# A minibinder against PTS sugar transporter subunit IIA

The starting design is a 92-residue minibinder that rests two helices against its target, PTS sugar transporter subunit IIA from Cohaesibacter. All structures and changes in binding here are predicted, not measured.

Target sequence: MAIKVERESIWLDFPGTAREEIIQNICFKLKDIGKTDDPSGLYHDIMEREGLVSTFAGHDTAIPHVVTNHINGPALCFIRVAEPDLTWHGNSENVTFVVFSAVPKGEAAATIRAEQSKIFGALALLIRTPDVTSVWKVAEDAEVIQKSLNFTLT

Starting design: GREEREADYRFLIRQAEKLQRAAEAALARRRASGSSSPLRDRLETLEFDLQTQKAMLEAAIAASQPGDDPELVEKLRELLARAEELIAEIES

On binder helix 1, D8 forms a salt bridge with target R128, while F11, Q15, K18 and L19 lie along the target loop spanning V53 to F56. On helix 2, D41, E44 and D49 pair with target K105, R113 and R49, respectively. Binder F48 sits among target H65, V67, V103, R113, Q116 and S117, and binder T52, M56 and A59 follow the target helix bearing F120, A124 and L125.

## Along both binder helices

Problem: In round 1, what does E44W/A55H do to affinity for the target?

Solution: It raises predicted affinity, and the pair becomes the running best. Binder E44 has a salt bridge to target R113 and a hydrogen bond to the G106 backbone; tryptophan trades both for broader packing across target K105 to E107. Binder A55 hardly reaches the target, whereas histidine hydrogen-bonds to target S117 and lies against K118 and G121. This round alone cannot divide the credit.

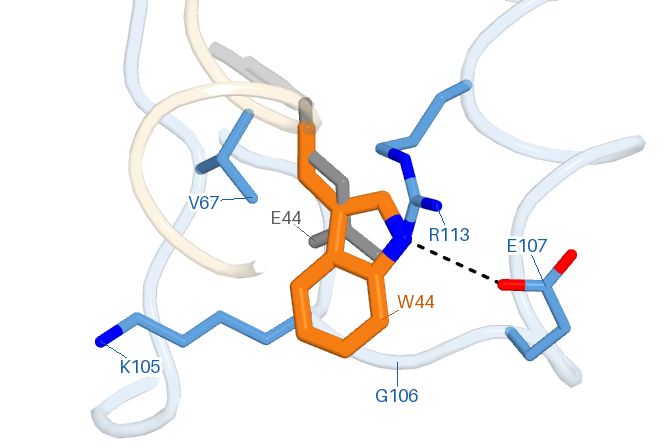
E44W beside target K105, G106, E107 and R113, with the old side chain gray, the new one orange and target residues blue. The close-ups each come from a single predicted structure, whose polar contacts are dashed; a bond that most other predictions lack is treated as absent in the text.

Problem: Is D8N/Q51I, in round 2, good or bad for binding?

Solution: Bad, by prediction, so the running best stays. Neutral asparagine gives up binder D8's salt bridge to target R128 and its hydrogen bond to H59. Isoleucine shifts position 51 from target A114 to S117, and binder H55 loses its hold on that serine. Either disruption could be responsible.

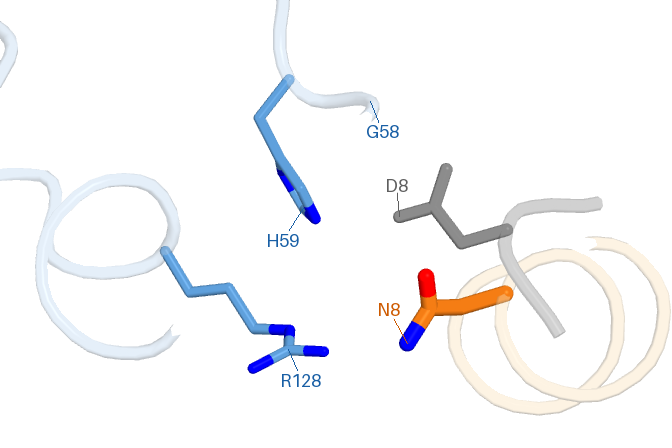
D8N near target H59 and R128.

Problem: Does L19M/H55R improve complementarity at the interface in round 3?

Solution: No, predicted binding is about unchanged, and neither mutation is kept. Methionine reaches target V53, which binder L19 only grazes in the running best. Arginine loses the histidine's bond to target S117 and puts a positive charge near K118. A gain and a loss may be cancelling.

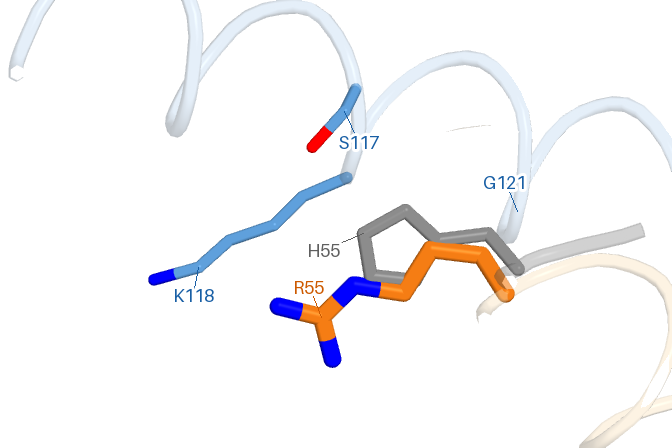
H55R alongside target S117, K118 and G121.

Problem: What does T52A/A63D do to affinity in round 4?

Solution: It raises computed affinity, and both mutations join the running best. Alanine at 52 touches target F120 just as threonine does, with less bulk. Binder position 63, previously without a steady partner, gains a salt bridge to target R128. Binder F48 also picks up target F120, and binder L19 and A59 gain packing. Closer seating, the new charge pair or both may contribute.

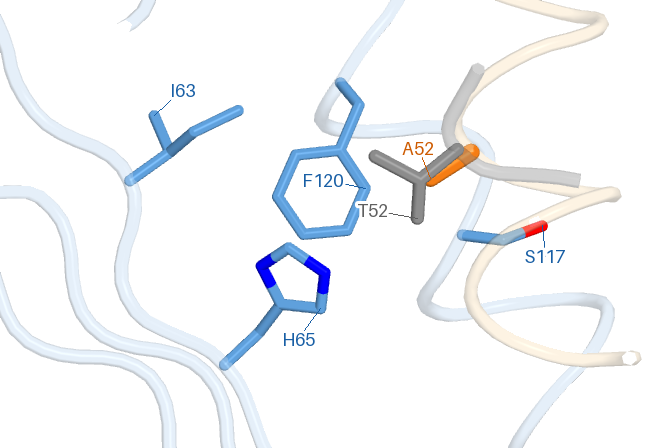
T52A among target I63, H65, S117 and F120.

Problem: Good or bad for binding in round 5: W44Q/H55A?

Solution: Neither good nor bad in the prediction, and the running best stands. Glutamine keeps the tryptophan's contacts with target K105, G106 and R113 and restores the hydrogen bond to the G106 backbone. Alanine at 55 loses the bond to target S117 and most contact with K118. The bond gained may offset the bond lost.

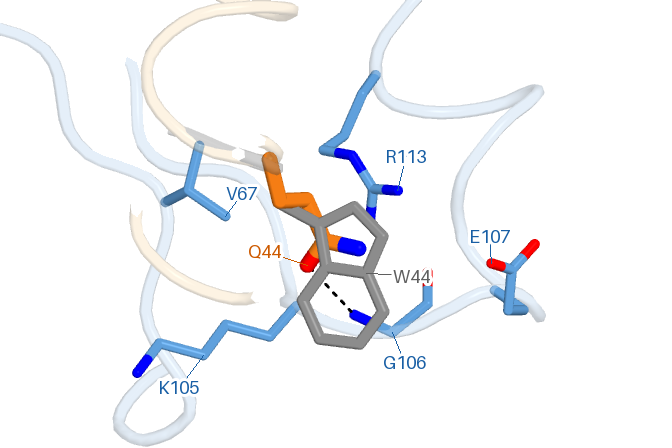
W44Q next to target K105, G106 and R113.

Problem: In round 6, does Q15H/L19W improve the fit to the target?

Solution: No, modelled binding stays about level, and the pair is dropped. Histidine loses binder Q15's hydrogen bond to the target S54 backbone. Tryptophan rests on target V53, as leucine does, so its larger ring finds no new partner.

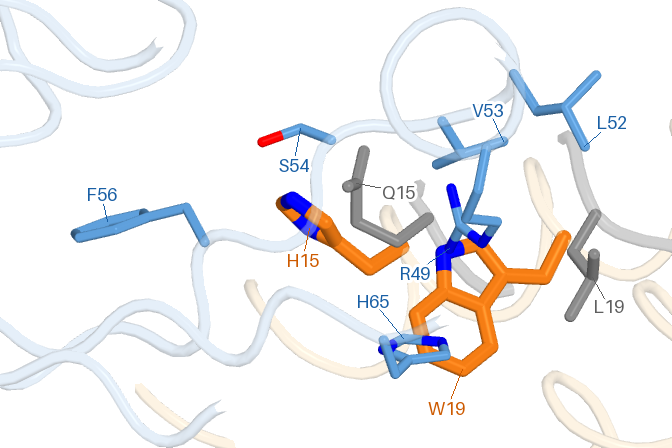
Q15H/L19W by target V53, S54 and F56.

## The middle of helix 2 and its neighbours

Problem: What happens to affinity with F11I/F48L in round 7?

Solution: Predicted affinity falls, so both phenylalanines stay. Isoleucine at 11 still meets target F56 and adds E93. Leucine at 48 retains target Q116 and F120 but loses H65, V67, V103, R113 and S117. An underfilled pocket is a plausible cause, although the mutations come together and helix 1 also loses its contacts with target H59.

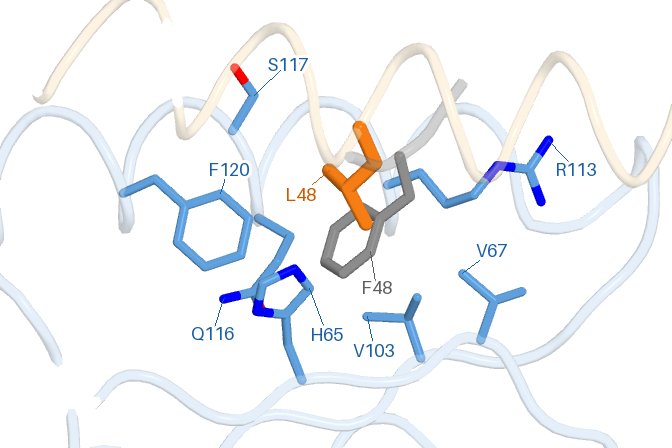
F48L amid target H65, V67, V103, R113 and F120.

Problem: Is H55A alone, in round 8, good or bad for binding?

Solution: Bad: predicted binding weakens, and histidine is retained. Alanine touches target F120 but cannot hydrogen-bond to S117 and no longer lies against K118. This isolates the value of binder H55, and suggests that W44Q compensates for its removal in round 5.

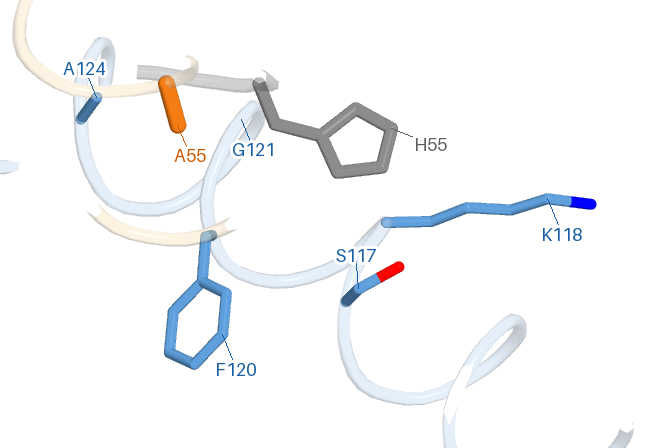
H55A opposite target S117, K118 and F120.

Problem: Does W44E improve complementarity with the target in round 9?

Solution: Yes, predicted binding improves, and this becomes the running best. Glutamate, the starting residue, preserves the packing against target K105, G106 and R113 and adds V67. It also recovers the G106 backbone hydrogen bond and the R113 salt bridge. This polar site appears to prefer a hydrogen-bonding partner to a large ring, which points to A55H as the source of the gain in round 1.

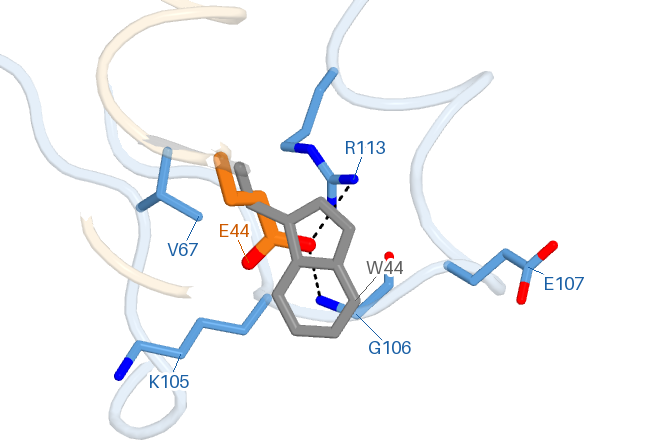
W44E with target V67, K105, G106 and R113.

Problem: In round 10, what does E44A/F48V do to affinity?

Solution: It lowers predicted affinity sharply, and neither mutation is kept. Alanine at 44 loses the bonds to target G106 and R113. Valine at 48 reaches only target R113 and F120, leaving H65, V67, V103 and S117 behind. Two neighbouring attachment points shrink at once, so their separate costs are unclear.

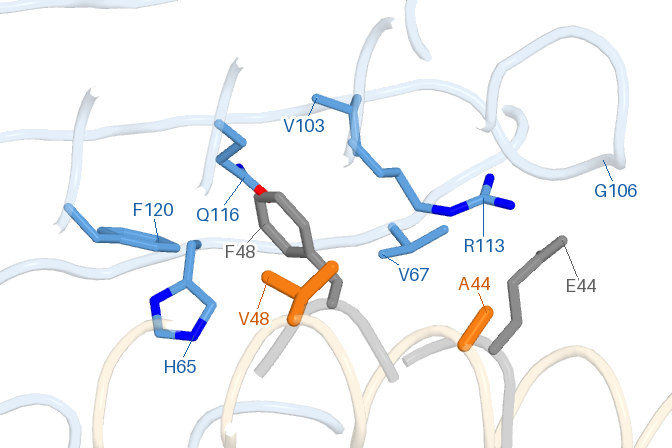
E44A/F48V facing target H65, V67, G106, R113 and F120.

Problem: Good or bad for binding in round 11: F48I?

Solution: Very bad, according to the prediction, so binder F48 stays. Like valine, isoleucine keeps only target R113 and F120, and here a single mutation suffices for a large loss. Hydrophobicity alone seems inadequate: a side chain that branches near the backbone lacks the flat ring's reach toward the target strands carrying H65, V67 and V103.

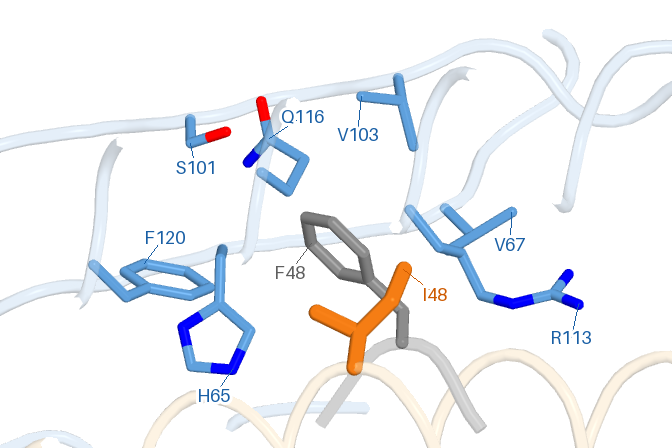
F48I surrounded by target H65, V67, V103, R113 and F120.

## The target's loops and helical face

Problem: Does Q15K/D63A make the interface more complementary in round 12?

Solution: No, computed binding is much the same, and the running best holds. Lysine keeps the hydrogen bond to the target S54 backbone and adds one to that of F56. Alanine at 63 gives up the salt bridge to target R128 and the packing against L125. Either these effects balance or both are small.

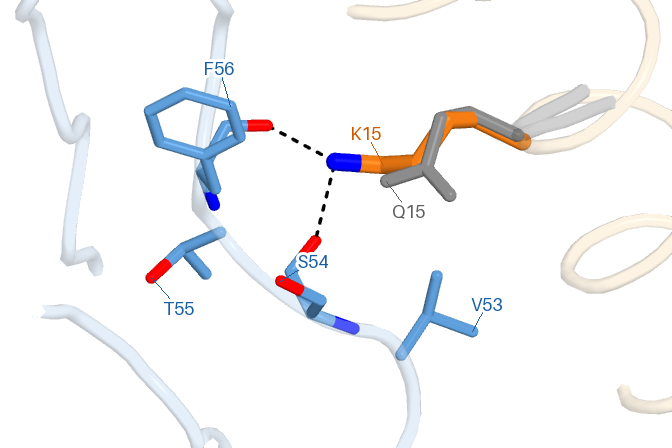
Q15K along target V53, S54, T55 and F56.

Problem: What does M56L do to affinity in round 13?

Solution: It lowers modelled affinity, so methionine remains. Both side chains touch target F120, and that contact does not explain the result. Elsewhere, binder F11, E44 and D63 lose packing against target A57, V67 and L125, respectively, so branched leucine may alter how the binder sits.

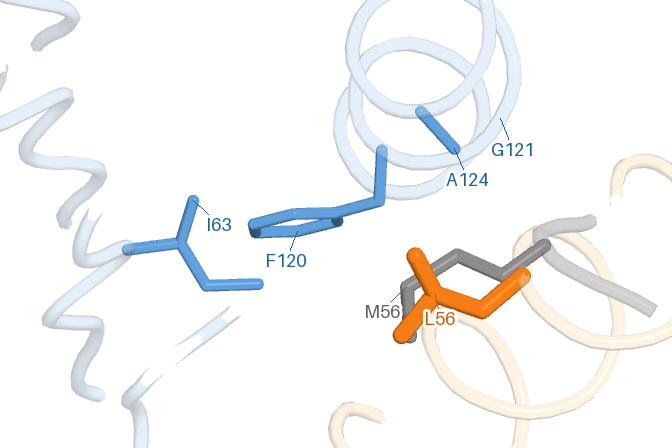
M56L near target I63, F120 and A124.

Problem: Is R42V/M56N, in round 14, good or bad for binding?

Solution: Neither, as predicted binding hardly moves, and the pair is not adopted. Binder R42 only brushes target L52, and valine has no steady contact. Asparagine at 56 still meets target F120, suggesting that a large hydrophobic residue is not essential there, at least alongside R42V.

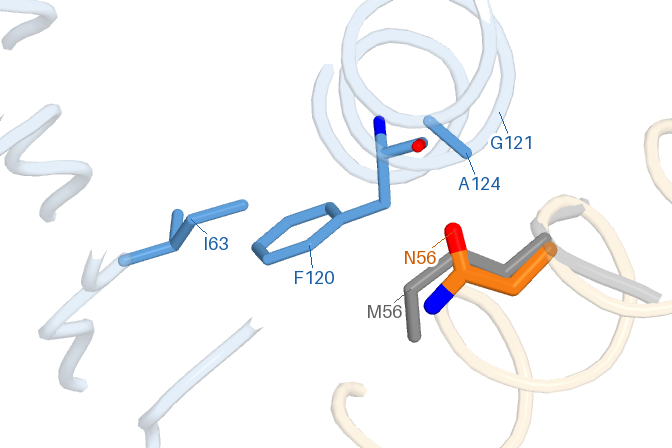
M56N beside target I63, F120 and A124.

Problem: In round 15, does E44Q improve complementarity?

Solution: No, predicted binding is essentially unchanged, and glutamate stays. Glutamine loses the salt bridge to target R113 and the V67 contact, but keeps the remaining packing and the G106 backbone hydrogen bond. With round 9, this suggests that shape and the backbone bond matter more here than charge.

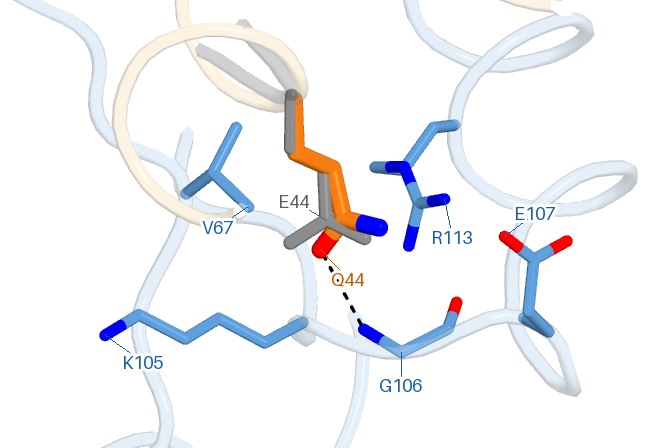
E44Q by target V67, K105, G106 and R113.

Problem: How does A52V/M56H affect affinity in round 16?

Solution: It lowers expected affinity, and both mutations are dropped. Each position still touches target F120, and valine adds S117, but binder F48 loses target F120 and binder D63 loses target L125. Extra bulk at 52 may hold the helix away, since binder F48 also lacks that contact when threonine is there. The histidine could be responsible too.

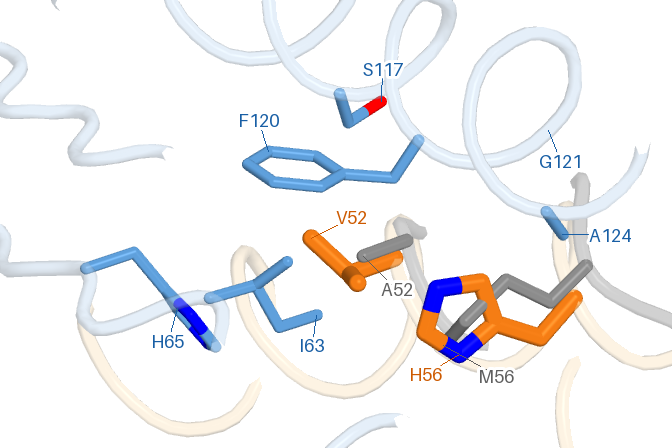
A52V/M56H opposite target H65, S117, F120 and A124.

Problem: Good or bad for binding in round 17: E4R/Q15W?

Solution: Bad in the prediction, leaving the running best as it is. Arginine adds a hydrogen bond to target H59, which glutamate only leans on. Tryptophan keeps the bond to the target S54 backbone and adds packing against V53. These local gains do not explain the decline; the only contact lost is between binder D63 and target L125.

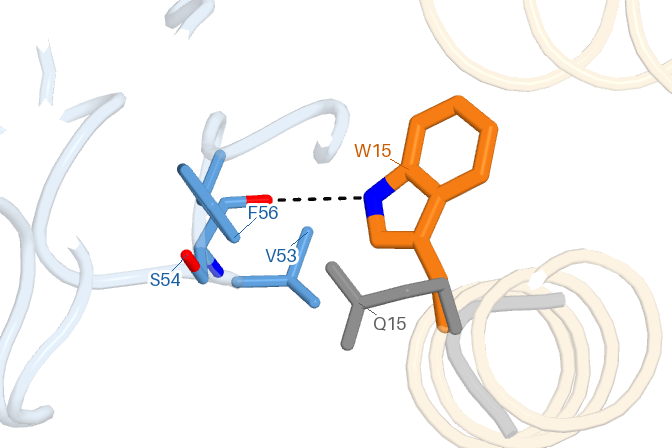
Q15W alongside target V53, S54 and F56.

Problem: Does H55F improve the fit at the interface in round 18?

Solution: No, predicted binding worsens, and histidine stays. Phenylalanine still lies against target S117 and K118 but cannot hydrogen-bond to the serine, and binder E44 loses target V67. Polarity probably helps at 55: nonpolar alanine and phenylalanine each do worse, while arginine, paired with L19M, holds level even without the serine bond.

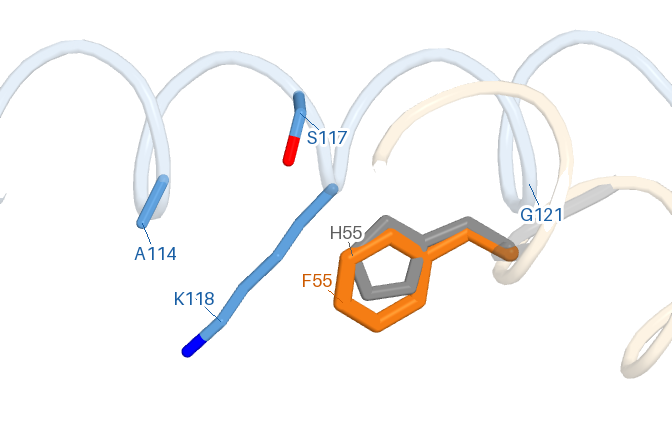
H55F next to target S117, K118 and G121.

## The whole interface

The overall best is the design from round 9. It differs from the start by T52A/A55H/A63D, is predicted to bind far better, and has a confidently modelled interface.

Final design: GREEREADYRFLIRQAEKLQRAAEAALARRRASGSSSPLRDRLETLEFDLQAQKHMLEAAIADSQPGDDPELVEKLRELLARAEELIAEIES

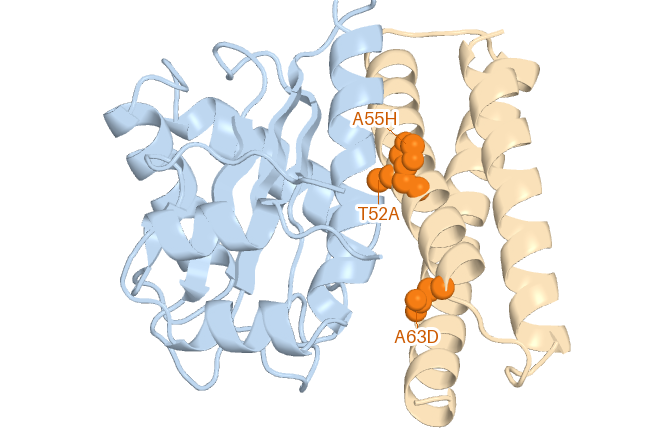
The final complex, with the target pale blue, the binder pale orange and the side chains of T52A/A55H/A63D as orange spheres.

Above all, the predictions favor phenylalanine at binder position 48, spanning the pocket between target H65, V67 and V103 and the helix bearing R113 and F120. They also favor histidine at binder 55, bonded to target S117, and glutamate or glutamine at binder 44, bonded to the target G106 backbone.

A small alanine at binder 52 and an aspartate at 63, facing target R128, are favored as a pair, with neither tested alone. Binder D8, F11, D41, D49 and M56 remain in contact with the target, while changes at binder 15 and 19 bring no net predicted gain in the combinations tried.

The predictions argue most strongly against smaller aliphatic residues at binder 48. They also disfavor tryptophan at 44, alanine or phenylalanine at 55, leucine at 56, and the pairs D8N/Q51I, A52V/M56H and E4R/Q15W. What they favor overall is a well-seated aromatic anchor flanked by polar side chains that reach their hydrogen-bonding partners.